User: My target is an ABC transporter ATP-binding protein: MSDHGHSHDHSHVQSSSGLPAAHAHPHRHDGEPTGDDHWIHVEHLHFRYPDGTEAIRGMDLHIARGEKVALLGPNGAGKSTLMLHLNGIHRPTHGSVHVAGMEVGDKTIGRIRAEVGLVFQDPDDQLFSPTVWEDVAFGPIHMGLDAAAVHDRVEAALAAVGALELANRPPMRLSIGQRKRVALATVLSMEPSVLVFDEPSAGLDPRGRRELIELLGTLRQTLIVSTHDLELARATFPRSIVIDGGRIVADAPTEQLLADKPLLLAHGLA
My starting design is a 67-residue minibinder: MSKKEKLKKKLKKELKKELAEFWERFEEKFKELEENGADPSEFVKLYKEQMEFLSEYLDKMLEILAI

Co-folded model of the target and the binder:
């Protein structure tokens, strides 16, 4: 119950040690920092699955609003587990997660699910309607928007991913790249401030990957990608976080991390 | 493939079968309402049932993802 934001002081005091990075404005001093430097705030996060596996063994990180961050690391390192804490499917064993100024928990979960758009690795797990339009409309309808607002949301989302002409097509008749664009549109129609992608380049040929990179470059939301695809990370994500063994082992500009071959080799990335 | 990955695949397959069966029944009901010249309120009821099913389907898919 004290998670109404008024118990902020206990959790956040412990995480404030990362404050200098969240306050960094290297070439501008005229702007006052807001909560935007901590749009996502993970504080002393631990997570244990029911089978006893400790998947996250103490993580702290801050992501600013509008930042594009790649989560790198080997399979089983904790990347997907961390992502599922951002949308509230997983709840910390210890620590806390804040998104958009809200602590993730039972009282906020409805708003968190609207604010954090999760794009599944397999679009066929995310698309469930007979037509593209119906898939993209599901979220706005579920939110209770009226017919005109639903229509506007669907058109804008499909236009944003370059799939407006597919609106009347069955998703099962689309290419894998087209289905991935439609899956993103189903999330965009809910107007989230955070987008979380699970291995978005999986299954794409070189042209599809290039088109994905271009599309991600147009998005203004906070973007988090979980990926092994270092080319994607280099092209679109200026900051990368290396996760291994349930811990953050590096958090730095992507170019710096990708130049560190010993680091990449040590954590299954080269 | 891990035990978790095998379980997820099995559960997804079962859930997608339920989805396919739902759409088949929905299409049959929709055609029946059209053929009978049903009042618009009957179509509203049908679409409400659709939304309830799809909301539950998505919740179940998310639970599978979290395994």
């Amino acid at each position: 119950m004290s998670d109404h934001g008024h118990s902020h002081d206990h959790s956040h005091v412990q995480s404030s040690s990362g404050l200098p990075a969240a306050h960094a404005h290297p070439h501008r001093h005229d702007g006052e920092p807001t909560g935007d430097d901590h749009w996502i705030h993970v504080e002393h996060l631990h997570f244990r699955y029911p089978d006893g596996t400790e998947a996250i063994r103490g993580m702290d990180l801050h992501i600013a609003r509008g930042e594009k961050v790649a989560l790198l690391g080997p399979n089983g390192a904790g990347k997907s587990t961390l992502m599922l804490h951002l949308n509230g499917i997983h709840r910390p064993t210890h620590g806390s997660v804040h998104v958009a100024g809200m602590e993730v928990g039972d009282k906020t979960i409805g708003r968190i699910r609207a604010e954090v758009g999760l794009v599944f690795q397999d679009p066929d797990d995310q698309l469930f309607s007979p037509t593209v339009w119906e898939d993209v409309a599901f979220g706005p309808i579920h939110m209770g928007l009226d017919a005109a607002a639903v229509h506007d949301r669907v058109e804008a989302a499909l236009a944003a991913v370059g799939a407006l002409e597919l609106a009347n097509r069955p998703p099962m008749r689309l290419s894998i790249g087209q289905r991935k664009r439609v899956a993103l549109a189903t999330v965009l129609s809910m107007e989230p401030s955070v987008l979380v992608f699970d291995e978005p380049s999986a299954g794409l040929d070189p042209r599809g990957r290039r088109e994905l990179i271009e599309l991600l470059g147009t998005l203004r939301q906070t973007l988090i990608v979980s990926t092994h695809d270092l080319e994607l990370a280099r092209a679109t994500f200026p900051r990368s976080i290396v996760i291994d063994g349930g811990r953050i082992v590096a958090d730095a500009p992507t170019e710096q991390l990708l130049a560190d071959k010993p680091l990449l080799l040590a954590h299954g990335l080269a | 493939m891990s035990k978790k990955e095998k379980l997820k695949k099995k559960l997804k397959k079962e859930l997608k079968k339920e989805l396919a069966e739902f759409w088949e029944r929905f299409e049959e009901k929709f055609k029946e309402l059209e053929e009978n010249g049903a009042d618009p309120s009957e179509f509203v009821k049908l679409y409400k049932e659709q939304m309830e099913f799809l909301s539950e389907y998505l919740d179940k898919m998310l639970e599978i993802l979290a395994i």
How does it sit on the target?

Reply: All structures and effects described here are predicted by a model, not measured. The binder uses two helices. On the first, Lys12 and Lys16 form salt bridges with target Asp125, Leu19 rests against target Phe128, and Trp23 lies along the target's Phe128–Pro130 loop, hydrogen bonding to its backbone.

On the second, Met51 meets target Phe138, Ile141 and His142, Leu54 spans target Phe128 and Phe138, and Tyr57 also touches that Phe128. Met61 lies against target Asp125, Leu62 against target Ile89 and Phe120, and Leu65 against the same Phe120.

User: What happens with L19F, L62I and A66L?

Reply: This mutant is predicted to bind far worse. It has no reliable placement, so its contacts are unknown. Binder Ala66 originally grazes target Leu84, Ile89 and His90, and leucine may crowd them, though either other substitution could contribute. The starting design remains the parent sequence.

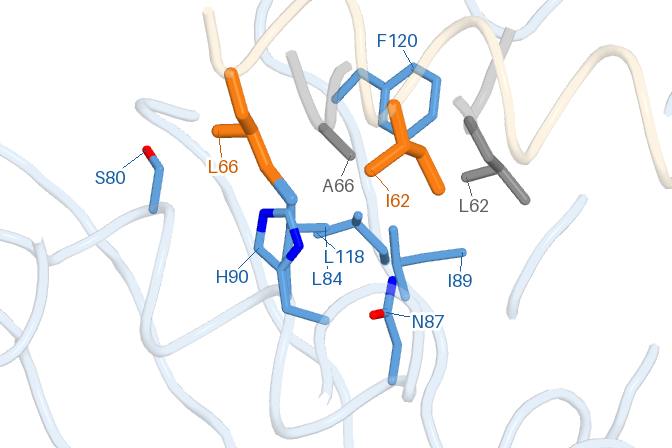
L62I and A66L near target Leu84, Ile89, His90 and Phe120, with old side chains gray, new ones orange and target residues blue. Only one of the repeated predictions is pictured each time, with dashes for its possible hydrogen bonds; some don't hold up in repeat predictions, and the text doesn't count them.

User: And S55A with L58R?

Reply: The pair is favored by the calculation and becomes the parent sequence. In the second helix, binder Leu58 only brushes target Phe128 and Phe138, whereas arginine settles against Phe138, perhaps because its long chain and flat, charged tip suit an aromatic ring. Position 55 stays marginal, and the two effects are not separated.

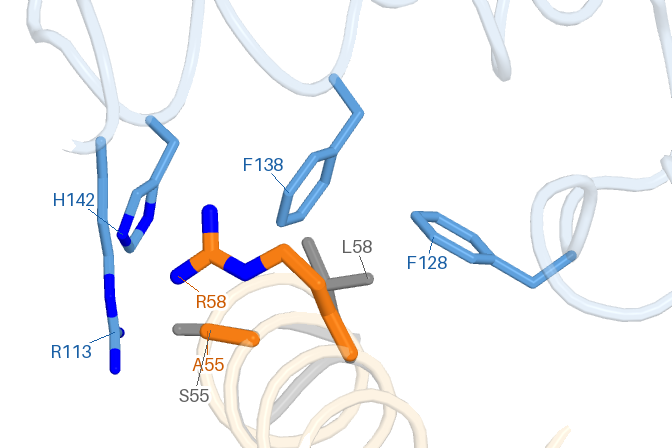
L58R and S55A beside target Phe128, Phe138 and His142.

User: What about K4D, D59E and L65F?

Reply: They come out behind in the prediction and are dropped. Binder Phe65 keeps leucine's contact with target Phe120 and adds Leu84, Leu118 and Asp198, so touching more is no guarantee of improvement. Binder Glu59 preserves a salt bridge to target Arg113, while position 4 loses a faint contact with target Tyr49. The contacts reveal no clear cause.

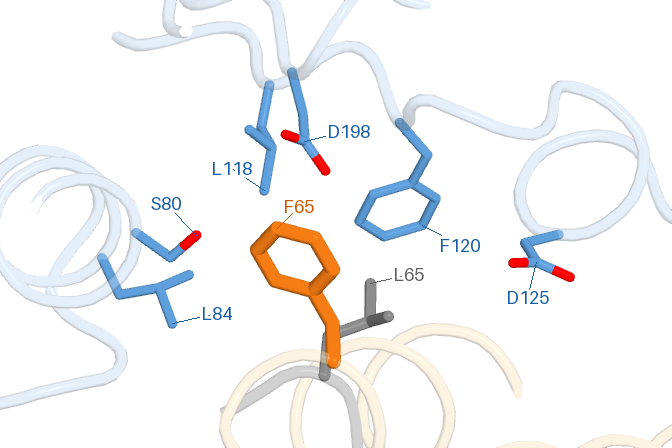
L65F among target Leu84, Leu118, Phe120 and Asp198.

User: How do Y57M and L62N fare?

Reply: Predicted binding is essentially unchanged, and the parent sequence stays. Binder Met57 still meets target Phe128, while Asn62 keeps target Ile89 but loses Phe120. Binder Lys16 leaves target Asp125 and Leu54 leaves target Phe128, but Arg58 gains that ring and a salt bridge to target Asp135, which may compensate.

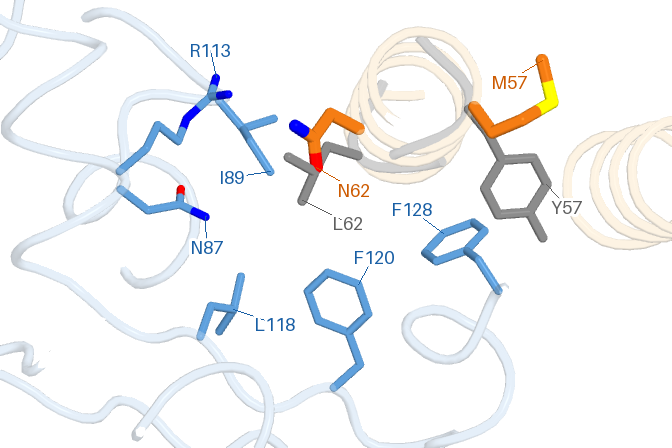
L62N and Y57M with target Ile89, Phe120 and Phe128.

User: What do L54V, R58A and L65M do?

Reply: They give a much poorer predicted binder and are not kept. Binder Val54 and Met65 retain their aromatic partners, but Ala58 no longer reaches target Phe138, and Met51 loses target His142. Weaker coverage of that target helix is a plausible cause.

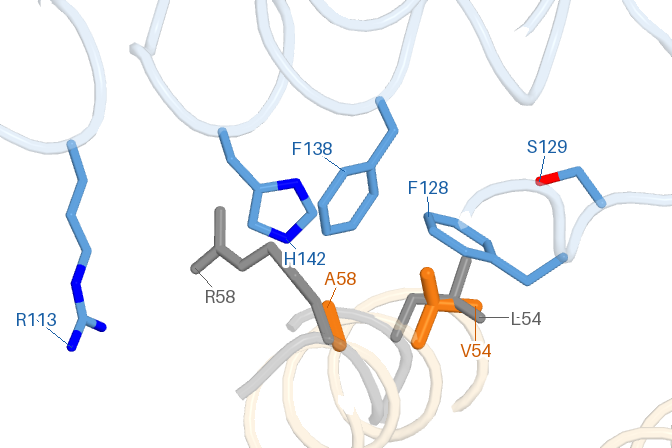
L54V and R58A near target Phe128, Phe138 and His142.

User: And M51L with A66G?

Reply: This pair is expected to reduce affinity, so it is set aside. Binder Leu51 holds target Phe138 and Ile141 but loses His142. Binder Gly66 keeps the parent's backbone hydrogen bond to target His90 but lacks the methyl that rests on Ile89. These losses seem to outweigh a new hydrogen bond from binder Arg58 to target His142.

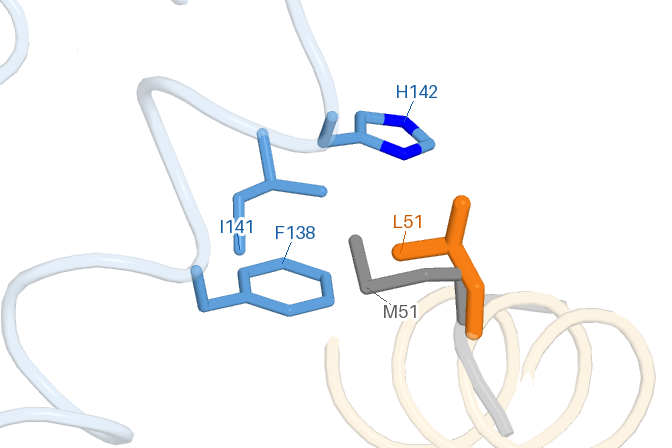
M51L beside target Phe138, Ile141 and His142.

User: What about A66Q and I67R, at the C-terminus?

Reply: The calculation strongly disfavors them, and neither is retained. No dependable complex emerges. In the parent sequence, Ala66 sits against target Ile89 and His90, while Ile67 only skims target Tyr49. Glutamine may be too large for alanine's spot, although arginine's role is unresolved.

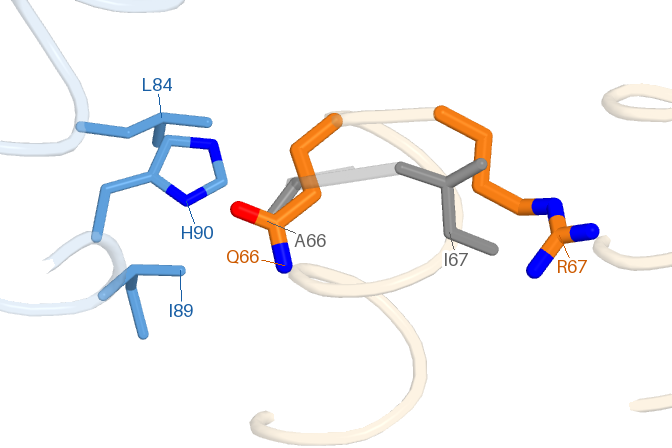
A66Q and I67R near target Leu84, Ile89 and His90.

User: How about Y47F, E63Q and L65H?

Reply: This mutant is a better predicted binder, and all three substitutions carry forward. Binder His65 lies against target Phe120 as leucine does, but also hydrogen bonds to target Asp125. A polar ring plausibly suits this boundary between aromatic and acidic residues. Binder Arg58 also gains a hydrogen bond to target His142. Positions 47 and 63 make no lasting contact, though indirect contributions remain possible.

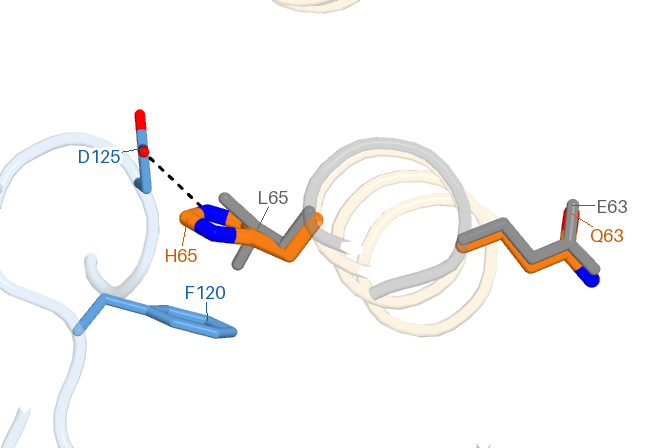
L65H and E63Q with target Phe120 and Asp125.

User: What follows from W23M, M51F and H65L?

Reply: The mutant falls far behind in the prediction and is discarded. Its placement is uncertain, but methionine lacks the ring NH that binder Trp23 can offer the target's Phe128 backbone, and leucine cannot hydrogen bond to target Asp125. A rigid ring at binder position 51 might also fit less well than flexible methionine.

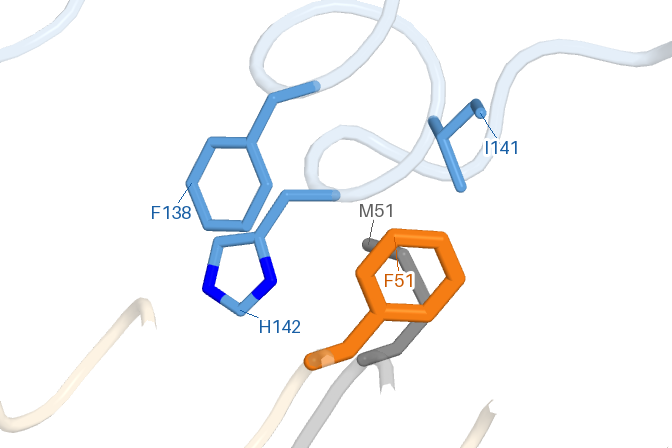
M51F near target Phe138, Ile141 and His142.

User: And A55W, L62Y and A66F?

Reply: This combination is predicted to bind much worse, leaving the parent sequence unchanged. It finds no convincing position on the target. All three side chains grow, and binder Leu62 and Ala66 already lie against target Ile89, so crowding is a reasonable guess.

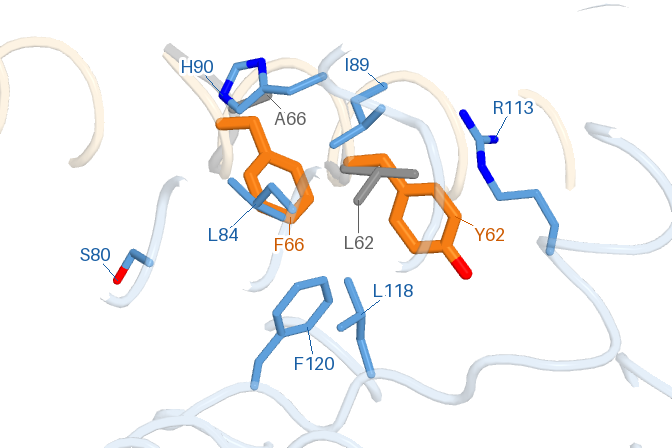
A66F and L62Y overlaid on the parent's pose, with target Leu84, Ile89, His90 and Phe120.

User: What do F26Y, L54H and R58V give?

Reply: A poorer predicted binder, which is not adopted. Binder His54 and Val58 both touch target Phe128 and Phe138, but arginine's hydrogen bond to target His142 disappears, and histidine may be too polar for leucine's place between the rings. Binder Lys4 gains a salt bridge to target Asp51 and Phe47 reaches target Ile141, apparently without making up the difference. Position 26 stays off the interface.

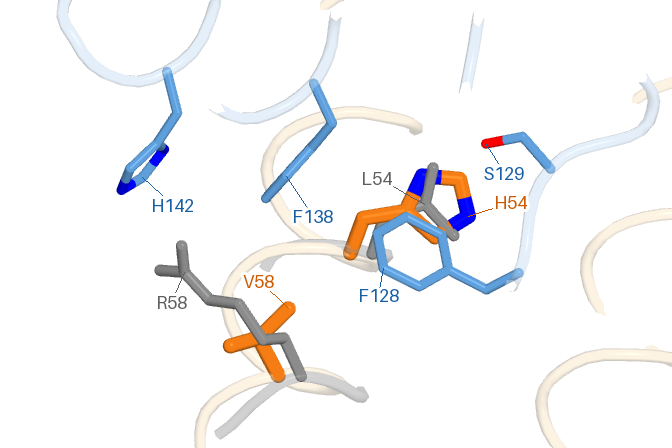
L54H and R58V beside target Phe128, Phe138 and His142.

User: What about K9A, F26Y and K48D?

Reply: These are expected to enhance affinity and join the parent sequence. None of these positions touches the target steadily, before or after. Elsewhere, binder Lys16 adds a salt bridge to target Asp122, and Phe47 meets target Ile141. Altered charge or helix packing might be responsible, but the contacts do not show how.

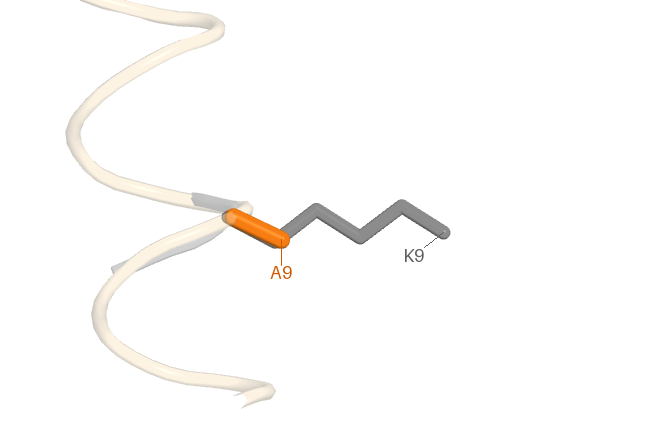
K9A, with no target residue close enough to draw.

User: How do R58W, L62D and H65L fare?

Reply: They are heavily disfavored by the calculation and are dropped. The binder shifts: Trp58 loses arginine's hold on target Phe138 and His142, and Leu65 keeps target Phe120 without the bond to Asp125. Binder Asp62 trades target Phe120 for a salt bridge with Arg113. Binder Lys16 and Ala66 also leave target Asp122 and Ile89, respectively, so the cost is probably spread across the interface.

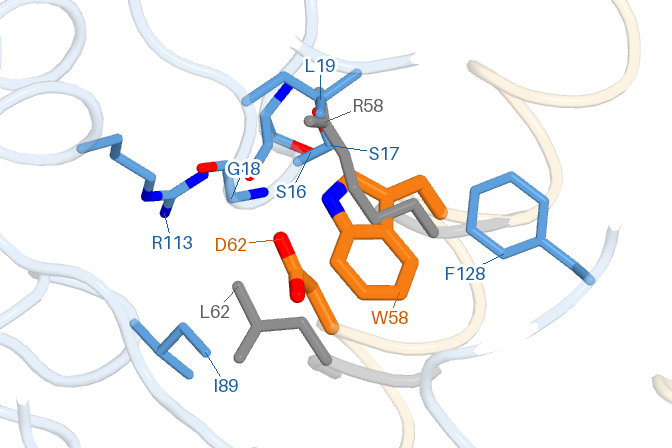
L62D and R58W with target Ile89, Arg113 and Phe128.

User: And W23V with L54N?

Reply: The pair is expected to reduce affinity sharply and is not kept. Binder Val23 merely grazes target Phe128, losing tryptophan's backbone hydrogen bond and its contacts with Ser129 and Pro130. Binder Asn54 still touches target Phe128 and Phe138, but an amide probably suits those nonpolar rings less well than leucine.

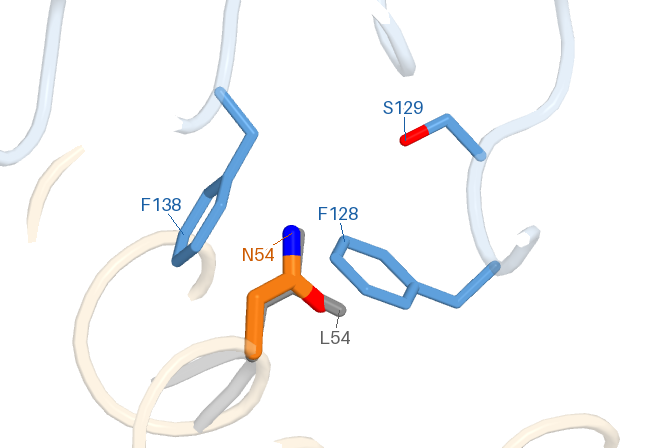
L54N near target Phe128, Ser129 and Phe138.

User: What happens with W23Y, M61N and L62N?

Reply: This mutant comes out far behind in the prediction, so the parent sequence stands. Binder Tyr23 keeps the bond to the target's Phe128 backbone but loses Ser129. Binder Asn61 swaps packing against target Asp125 for a bond to its backbone, and Asn62 loses target Phe120. Binder Lys12 and Lys16 also loosen their hold on the acidic patch. Since L62N is tolerated alongside Y57M, it may not be the main cause.

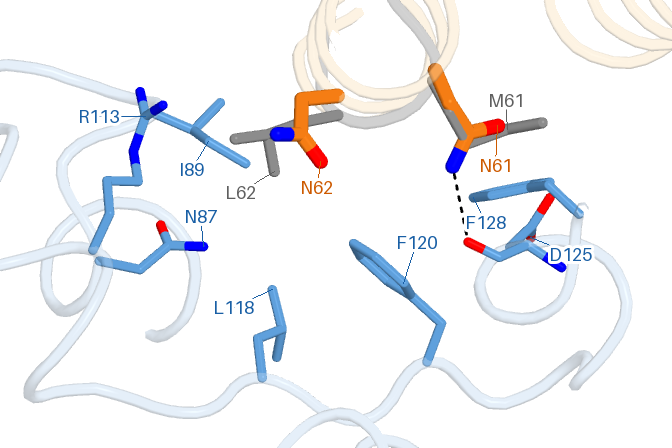
L62N and M61N with target Ile89, Phe120 and Asp125.

User: And L54F, H65E and A66L?

Reply: They make a far poorer predicted binder and are not carried forward. No trustworthy arrangement is found. Binder Glu65 could repel target Asp125, which histidine hydrogen bonds to, while Leu66 and Phe54 could overfill their sites.

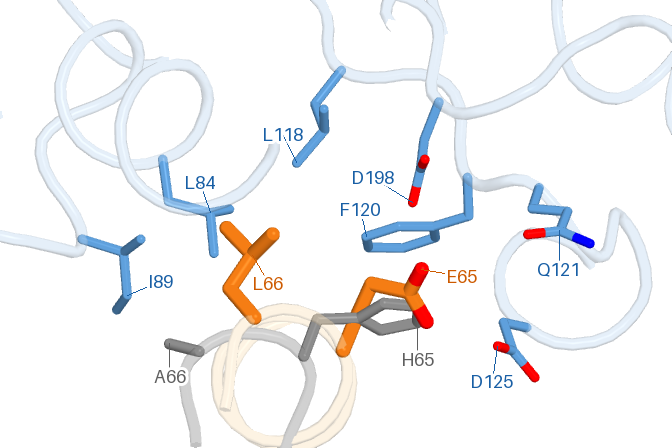
A66L and H65E overlaid on the parent's pose, with target Ile89, Phe120 and Asp125.

User: Which design is best overall?

Reply: The one carrying K9A, F26Y, Y47F, K48D, S55A, L58R, E63Q and L65H. It is predicted to bind far better than the start, with a confidently modelled interface. Its sequence is: MSKKEKLKAKLKKELKKELAEFWERYEEKFKELEENGADPSEFVKLFDEQMEFLAEYRDKMLQIHAI

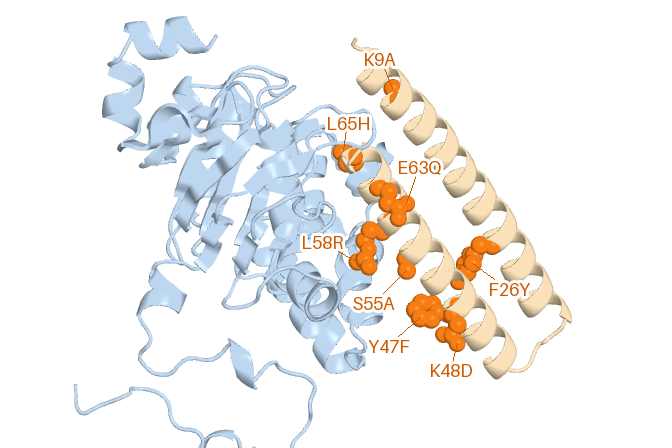
The final complex, with the target pale blue, the binder pale orange and side chains that differ from the start as orange spheres.

User: What does this target want from a binder?

Reply: The predictions favor nonpolar cover for target Phe128, Phe138 and Ile141, supplied by binder Leu19, Phe47, Met51, Leu54 and Tyr57. They also favor side chains that both pack and hydrogen bond: Trp23 on the target's Phe128 loop, Arg58 at target Phe138 and His142, and His65 between target Phe120 and Asp125. Binder Lys12 and Lys16 complement the target's acidic Asp122 and Asp125, with Met61 alongside, while Leu62 and a small Ala66 fit against target Ile89.

Disfavored mutants include those with anything larger or smaller than alanine at binder position 66, polar residues at 54, an acid at 65, or replacements for Trp23, Met51 or Arg58. Because the substitutions always come in groups, each of these preferences is an inference.